# Tuning a minibinder against a Moraxella gingipain domain-containing protein

The target is a gingipain domain-containing protein from Moraxella.

Target sequence: MGSLMNLGYCSTGVCESVWLALHLLESDYIGAYYVGDSGTDTSSIYGEDSPLAYSYESTPSVVNNGVAYYPIRLHFVGDMPIDESGEQINYVDFSQELLFNPITKEYQ

Starting minibinder: QDYTIYDAVITEDGILTITDEDGETYTFIAKNYPKSFEEIKNGKVSAEVKVEEEEELSSLLEIIKRFLARKLRKQ

The predicted pose of the binder on its target:
Amino acid sequence: MGSLMNLGYCSTGVCESVWLALHLLESDYIGAYYVGDSGTDTSSIYGEDSPLAYSYESTPSVVNNGVAYYPIRLHFVGDMPIDESGEQINYVDFSQELLFNPITKEYQ
Amino acid sequence: QDYTIYDAVITEDGILTITDEDGETYTFIAKNYPKSFEEIKNGKVSAEVKVEEEEELSSLLEIIKRFLARKLRKQ
């Protein structure tokens, strides 16, 4: 049995969030694993006309449901910076499939 | 959907609110939340913890463990 958690934090008008995969393991263990970003929204900190404001989000879907550590596909839609400078914002619409690596215990 | 989605948000005053699939809310004090959240994003921090025991983890992952332990006890 598994769950997803959208974990968000907002500070100074910027909201960021991530997806965590939460797995019930044998022997009463819980696995919590970072999957990917679920969204960022800067709309509250920029002025009315700023070309630097952006908002995007990702939507998860489960792949091969019925296994303990199922793949997760994130569908990203919205406006994203093309690099860390944040000076250029592009519209995106793409998906990324993340596979759980049981050796490293990471989605990648 | 064959899985449960929880929504969790940390406000600037350090309060973490988790909403379950039925709309029930659970509130926690999230110490060091800015640093702990950044550690999750930047380091892809993951944890496996035993439901019935307390263990020292990042403050956010520890809180998530406590939340799930409470949900499992109410089954």

All structures and binding effects described here are computed, and none is an experimental measurement.

## 1. E48I and K65A

The binder's E48, on strand 4, touches target L25, hydrogen-bonds to Y33 and forms a salt bridge with K105. Its K65, on helix 2, grazes target I30. What happens when both become nonpolar?

Result: Computed binding goes up, and this candidate becomes the working design. I48 rests against target L25 and Y29, while A65 settles onto I30. Hydrophobic packing here seems to outweigh the lost polar bonds, though neither swap is tested alone.

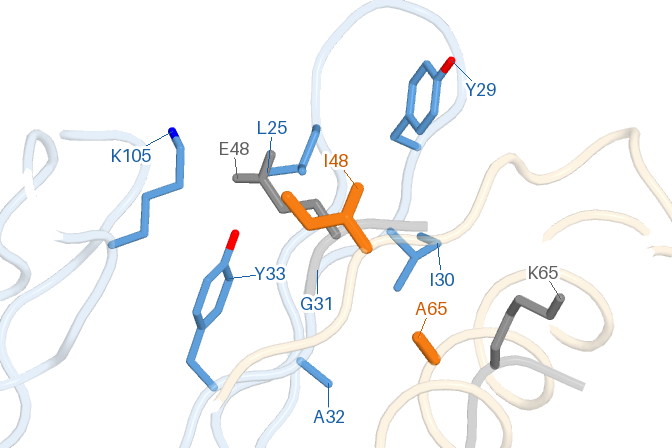
E48I and K65A near target L25, Y29, I30, Y33 and K105, with old side chains gray, new ones orange and target residues blue. Each close-up shows one of several predicted models, with close polar atoms joined by dashes; the text goes by what most predictions agree on, which may be fewer bonds.

## 2. V49A and K50Y

On binder strand 4, V49 pairs its backbone with target I30, and K50 leans on target Y29. How do a small alanine and an aromatic tyrosine fare?

Result: Predicted binding is reduced, so both swaps are dropped. A49 touches target Y29, the backbone bond to I30 passes to binder I48, and Y50 finds no lasting partner. The strand appears to slip out of register.

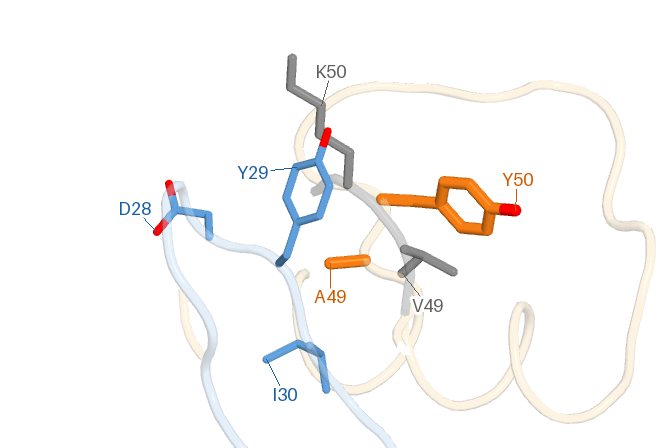
V49A and K50Y beside target D28, Y29 and I30.

## 3. K41Q and A65P

K41, on binder helix 1, contacts target E16 and V18 and forms a salt bridge with D37. Binder A65 sits against target I30. What do glutamine and proline do here?

Result: Computed binding falls sharply, and the candidate is discarded. No reliable bound structure emerges. Losing a positive charge beside acidic residues could contribute, as could proline's disruption of helical hydrogen bonds.

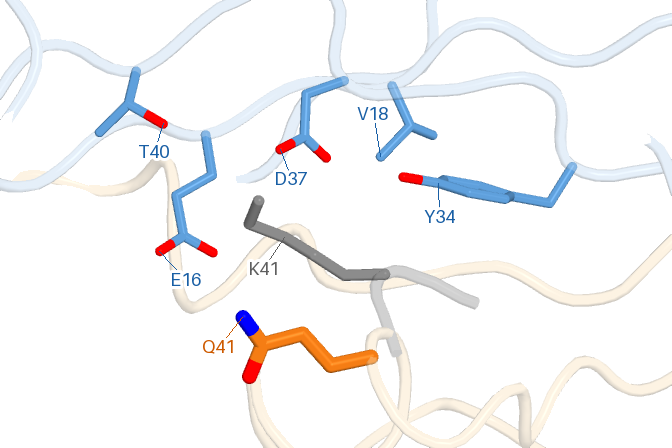
K41Q, overlaid on the earlier pose, near target E16, V18 and D37.

## 4. A8V and A65D

A8, on binder strand 1, touches target M5 and L7 and makes backbone hydrogen bonds with N6 and G8. What if it gains a branch, while A65 becomes acidic beside target I30?

Result: The pair is computed to be strongly unfavorable and is not kept. The binder cannot be placed with confidence. Valine may crowd the paired strands, and aspartate may pay to shed water against a hydrophobic neighbor.

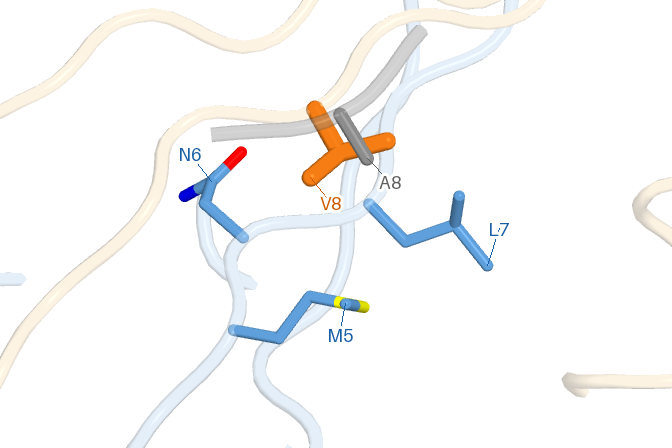
A8V next to target M5, N6 and L7.

## 5. A8R, V49A and L68A

Binder A8 lies against target M5 and L7, and V49 bonds to the backbone of target I30. L68, on helix 2, covers target L22 and I30. What follows from enlarging the first and trimming the others?

Result: Predicted binding is greatly reduced, and the working design stands. With no dependable complex to inspect, plausible causes include a bulky charge among nonpolar residues and a gap beneath helix 2.

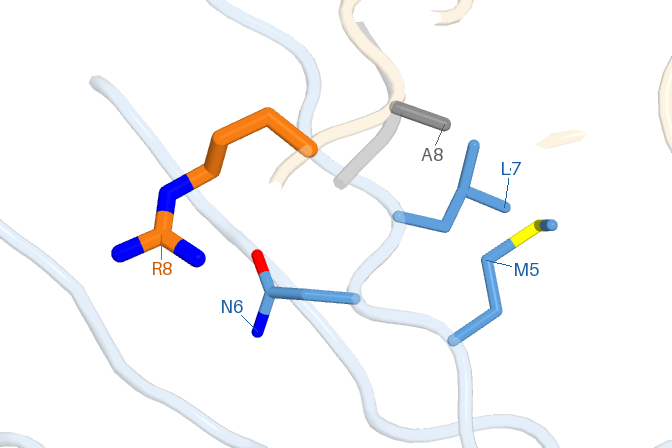
A8R with target M5, N6 and L7.

## 6. Y3F and I48P

Y3, in the binder's opening loop, contacts target L4 and V62, while I48 meets target L25 and Y29. How does removing a hydroxyl combine with putting proline in strand 4?

Result: Computed binding goes down, and neither swap stays. Both new residues keep those partners, but contacts elsewhere vanish, including binder L61 with target L20. Proline's constrained backbone may shift the fit, though the local contacts offer no explanation.

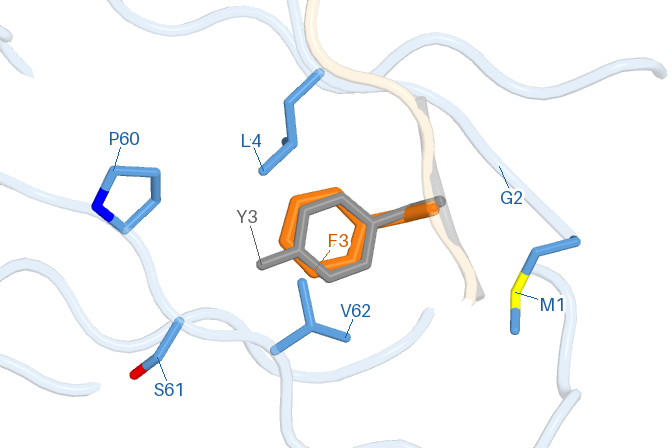
Y3F among target L4, P60 and V62.

## 7. I48N and K50E

Binder I48 and K50 both touch target Y29, and I48 also reaches L25. What does a more polar, more acidic strand 4 bring?

Result: The swaps are computed to be unfavorable and are set aside. Both residues still meet target Y29, but N48 loses L25. Reduced hydrophobic cover is a likely cost, and E50 may also be repelled by target D28.

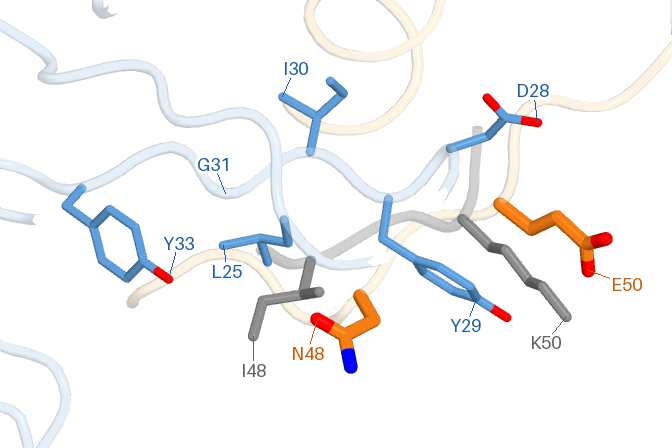
I48N and K50E near target L25, D28 and Y29.

## 8. A65V and F67Y

On binder helix 2, A65 contacts target I30 and F67 contacts target M5. What happens if each grows a little?

Result: Predicted binding declines, leaving the working design as it is. V65 holds on to target I30, but Y67 has no consistent contact, and binder I64 and L68 lose target L22 and I30, respectively. The extra bulk or the hydroxyl may nudge the helix away.

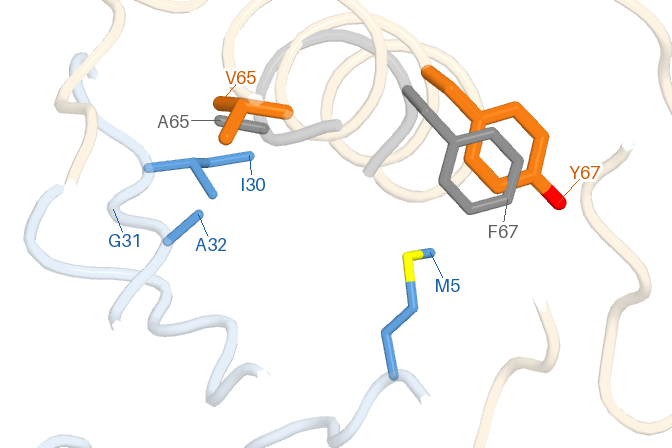
A65V and F67Y with target M5 and I30.

## 9. L16R, L60K and A69F

Binder L16, on strand 2, skims target L7. On helix 2, L60 packs against that same residue, and A69 just reaches target I30. How are two positive charges and a ring received?

Result: Computed binding drops steeply, and all three swaps are rejected. The bound arrangement is uncertain. Charging two leucine positions could disturb the binder's core and its cover over target L7, while phenylalanine may lack room.

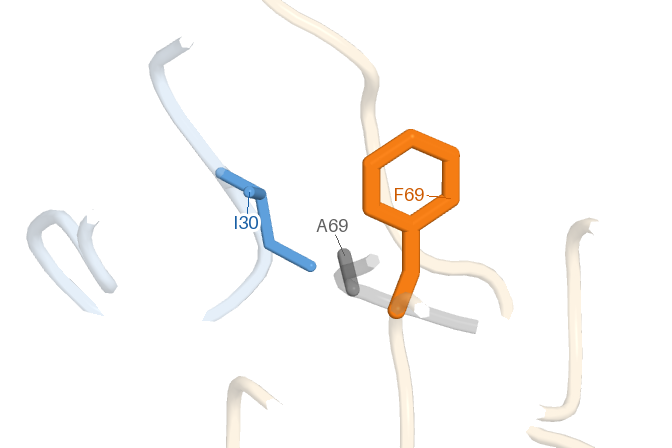
A69F beside target I30.

## 10. D2I, Y6V and I48Y

The binder's loop residue D2 brushes target M1, G2 and N64. Y6, on strand 1, touches target S3 and M5 and bonds to the backbone of L4 and N6. Binder I48 contacts target L25 and Y29. What comes of replacing all three?

Result: This candidate is computed to be highly unfavorable and goes no further. It yields no trustworthy pose. Valine suits strands, so the lost ring is a likelier problem at position 6, but the other swaps may share the cost.

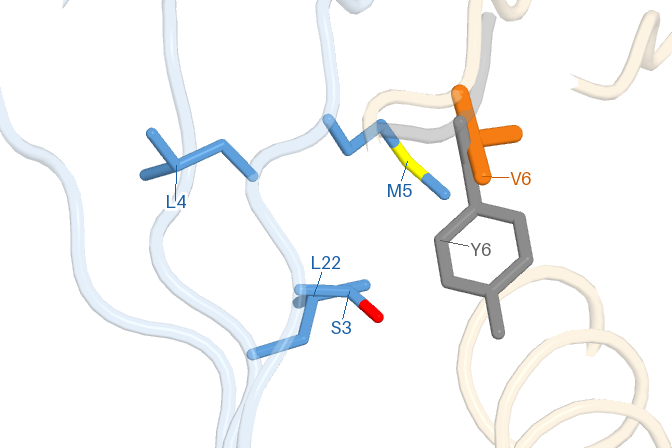
Y6V near target S3, M5 and L22.

## 11. E12T and A65W

E12, in a binder loop, touches target Y9 and hydrogen-bonds to S11. What if it shortens while A65, against target I30, becomes tryptophan?

Result: Predicted binding is much reduced, so the working design stays. T12 touches target Y9 and S11 without the hydrogen bond. W65 still meets I30, but binder I40 and L61 lose target Y34 and L20, suggesting that the large ring displaces the helices.

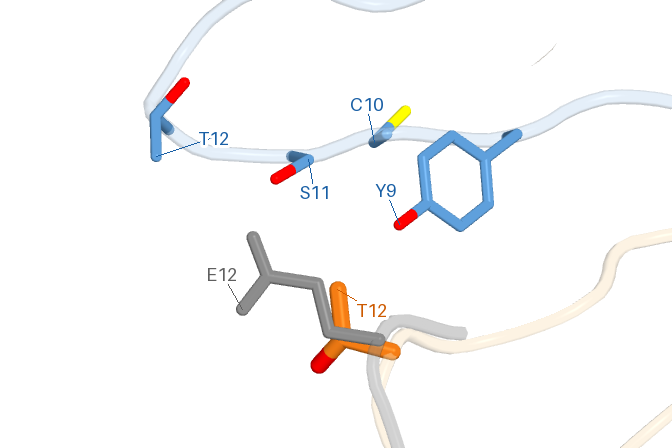
E12T alongside target Y9, S11 and T12.

## 12. Y6N and A8W

Binder Y6 and A8 both contact target M5 and pair with the target's backbone. What is the effect of moving the aromatic bulk from position 6 to position 8?

Result: Computed binding goes far down, and the swaps are abandoned. No convincing complex is modelled. Every larger residue tried at position 8 accompanies a heavy loss, consistent with a tight space, although each comes with other swaps.

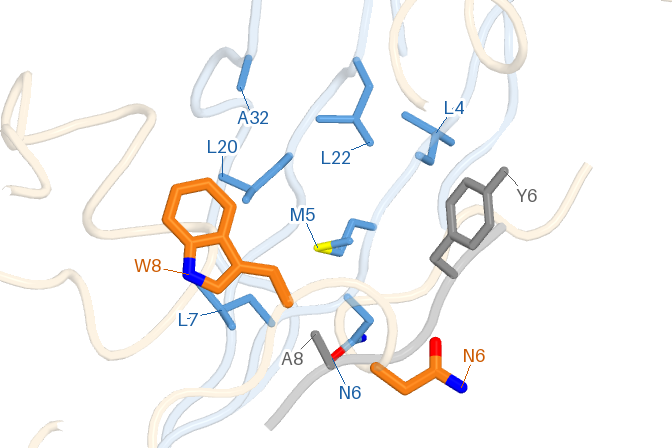
A8W and Y6N, overlaid on the earlier pose, near target M5, L7, L20 and L22.

## 13. Y6F, D7N and L68Y

Binder Y6 touches target S3 and M5, its strand neighbor D7 grazes target N6, and L68 rests on target L22 and I30. What follows from removing a hydroxyl, neutralizing a charge and adding a ring?

Result: Predicted binding is improved, and all three swaps enter the working design. F6 adds target L22, Y68 adds S3 and H23, and N7 remains peripheral. The two rings probably pack the patch around target L22 more fully, but their separate contributions are unknown.

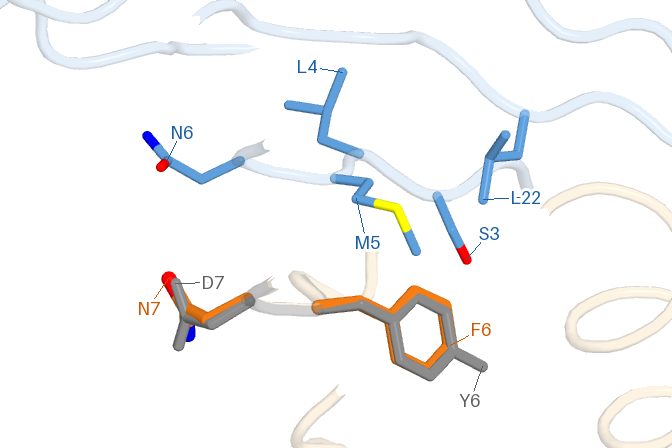
Y6F and D7N with target S3, M5, N6 and L22.

## 14. I40L and I64Y

I40, on binder helix 1, lightly contacts target L7, V18, L20 and Y34. I64, on helix 2, nestles among target M5, L7 and L22. How do leucine and tyrosine compare?

Result: The combination is computed to be very unfavorable and is dropped. Of those partners, Y64 keeps only L22, and L40 skims just V18 and Y34. Tyrosine may be too long and polar for this hydrophobic site.

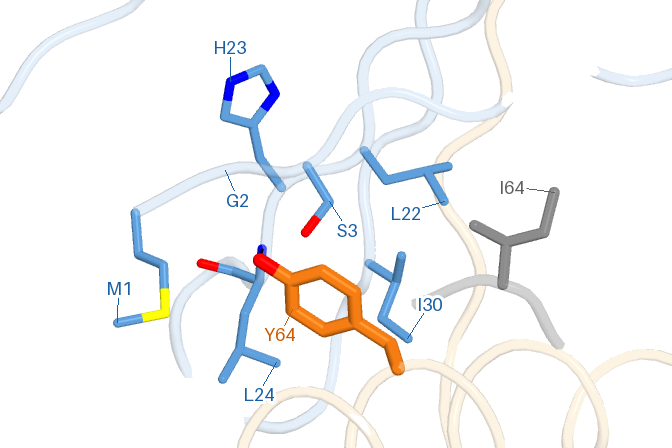
I64Y, with the old binder overlaid on the new pose, near target S3, L22 and I30.

## 15. E12D and A65P

Binder E12 contacts target Y9 and hydrogen-bonds to S11, while A65 touches target I30. What do a shorter acid and a proline change?

Result: Computed binding falls a long way, and neither swap is retained. D12 loses target S11 and only grazes Y9. P65 stays on I30, but binder K44 and S46 lose target Y34. Shorter reach and a distorted helix could both matter.

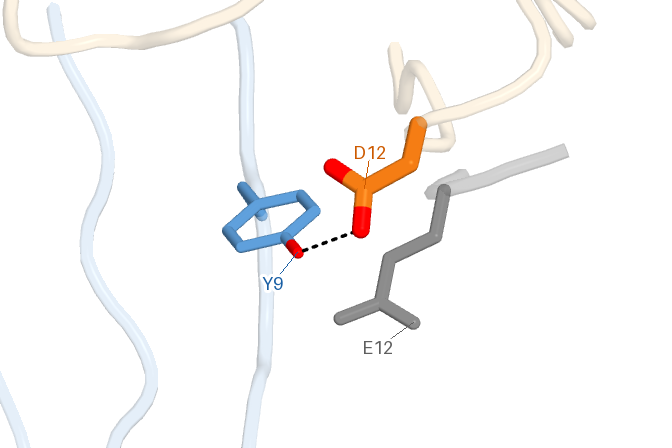
E12D, with the old binder overlaid on the new pose, beside target Y9.

## 16. L60F and Y68L

On binder helix 2, L60 now only brushes target L7, while Y68 spans target S3, L22, H23 and I30. What if position 60 gains a ring and position 68 returns to leucine?

Result: Predicted binding is sharply reduced, and the working design holds. F60 still just skims target L7, and L68 gives up S3 and H23. New backbone bonds form with target C10, but binder F6, A8 and I18 each lose a hydrophobic contact. This supports a role for Y68, though L60F could also be responsible.

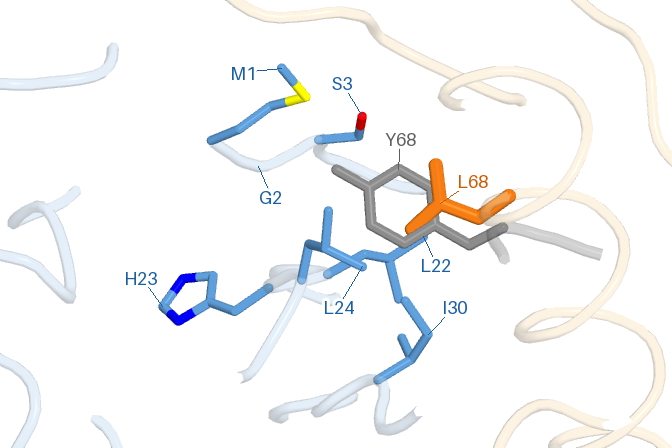
Y68L among target S3, L22, H23 and I30.

## What the predictions favor

The best design is candidate 13, which carries Y6F, D7N, E48I, K65A and L68Y. Its predicted binding is far better than the starting design's, and its interface is modelled with confidence.

Final sequence: QDYTIFNAVITEDGILTITDEDGETYTFIAKNYPKSFEEIKNGKVSAIVKVEEEEELSSLLEIIARFYARKLRKQ

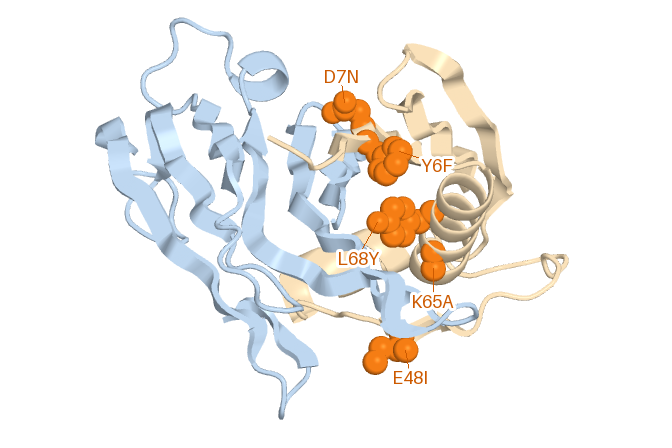
The final complex, with the target pale blue, the binder pale orange and side chains that differ from the start as orange spheres.

The predictions favor a binder that pairs backbones along two stretches. Binder positions 4, 6, 8 and 10 bond to target L4, N6 and G8, while positions 47, 49 and 51 bond to target A32, I30 and D28. Along these strands, the preferred side chains are an aromatic at 6, a small alanine at 8, and branched hydrophobic residues at 48 and 49.

Helix 2 covers target M5, L7, L22 and I30, and does best with isoleucine at 64, alanine at 65, phenylalanine at 67 and tyrosine at 68. Around this patch, the favored design keeps E12, long enough to reach target S11, and a positive K41 beside target E16 and D37. Binder F37 also packs broadly around target L7 and Y9, but is never varied.

The computed losses argue against extra bulk at 8, 64 or 65, proline at 48 or 65, and charges facing the hydrophobic patch. Because every candidate combines swaps, these preferences for individual positions remain inferences.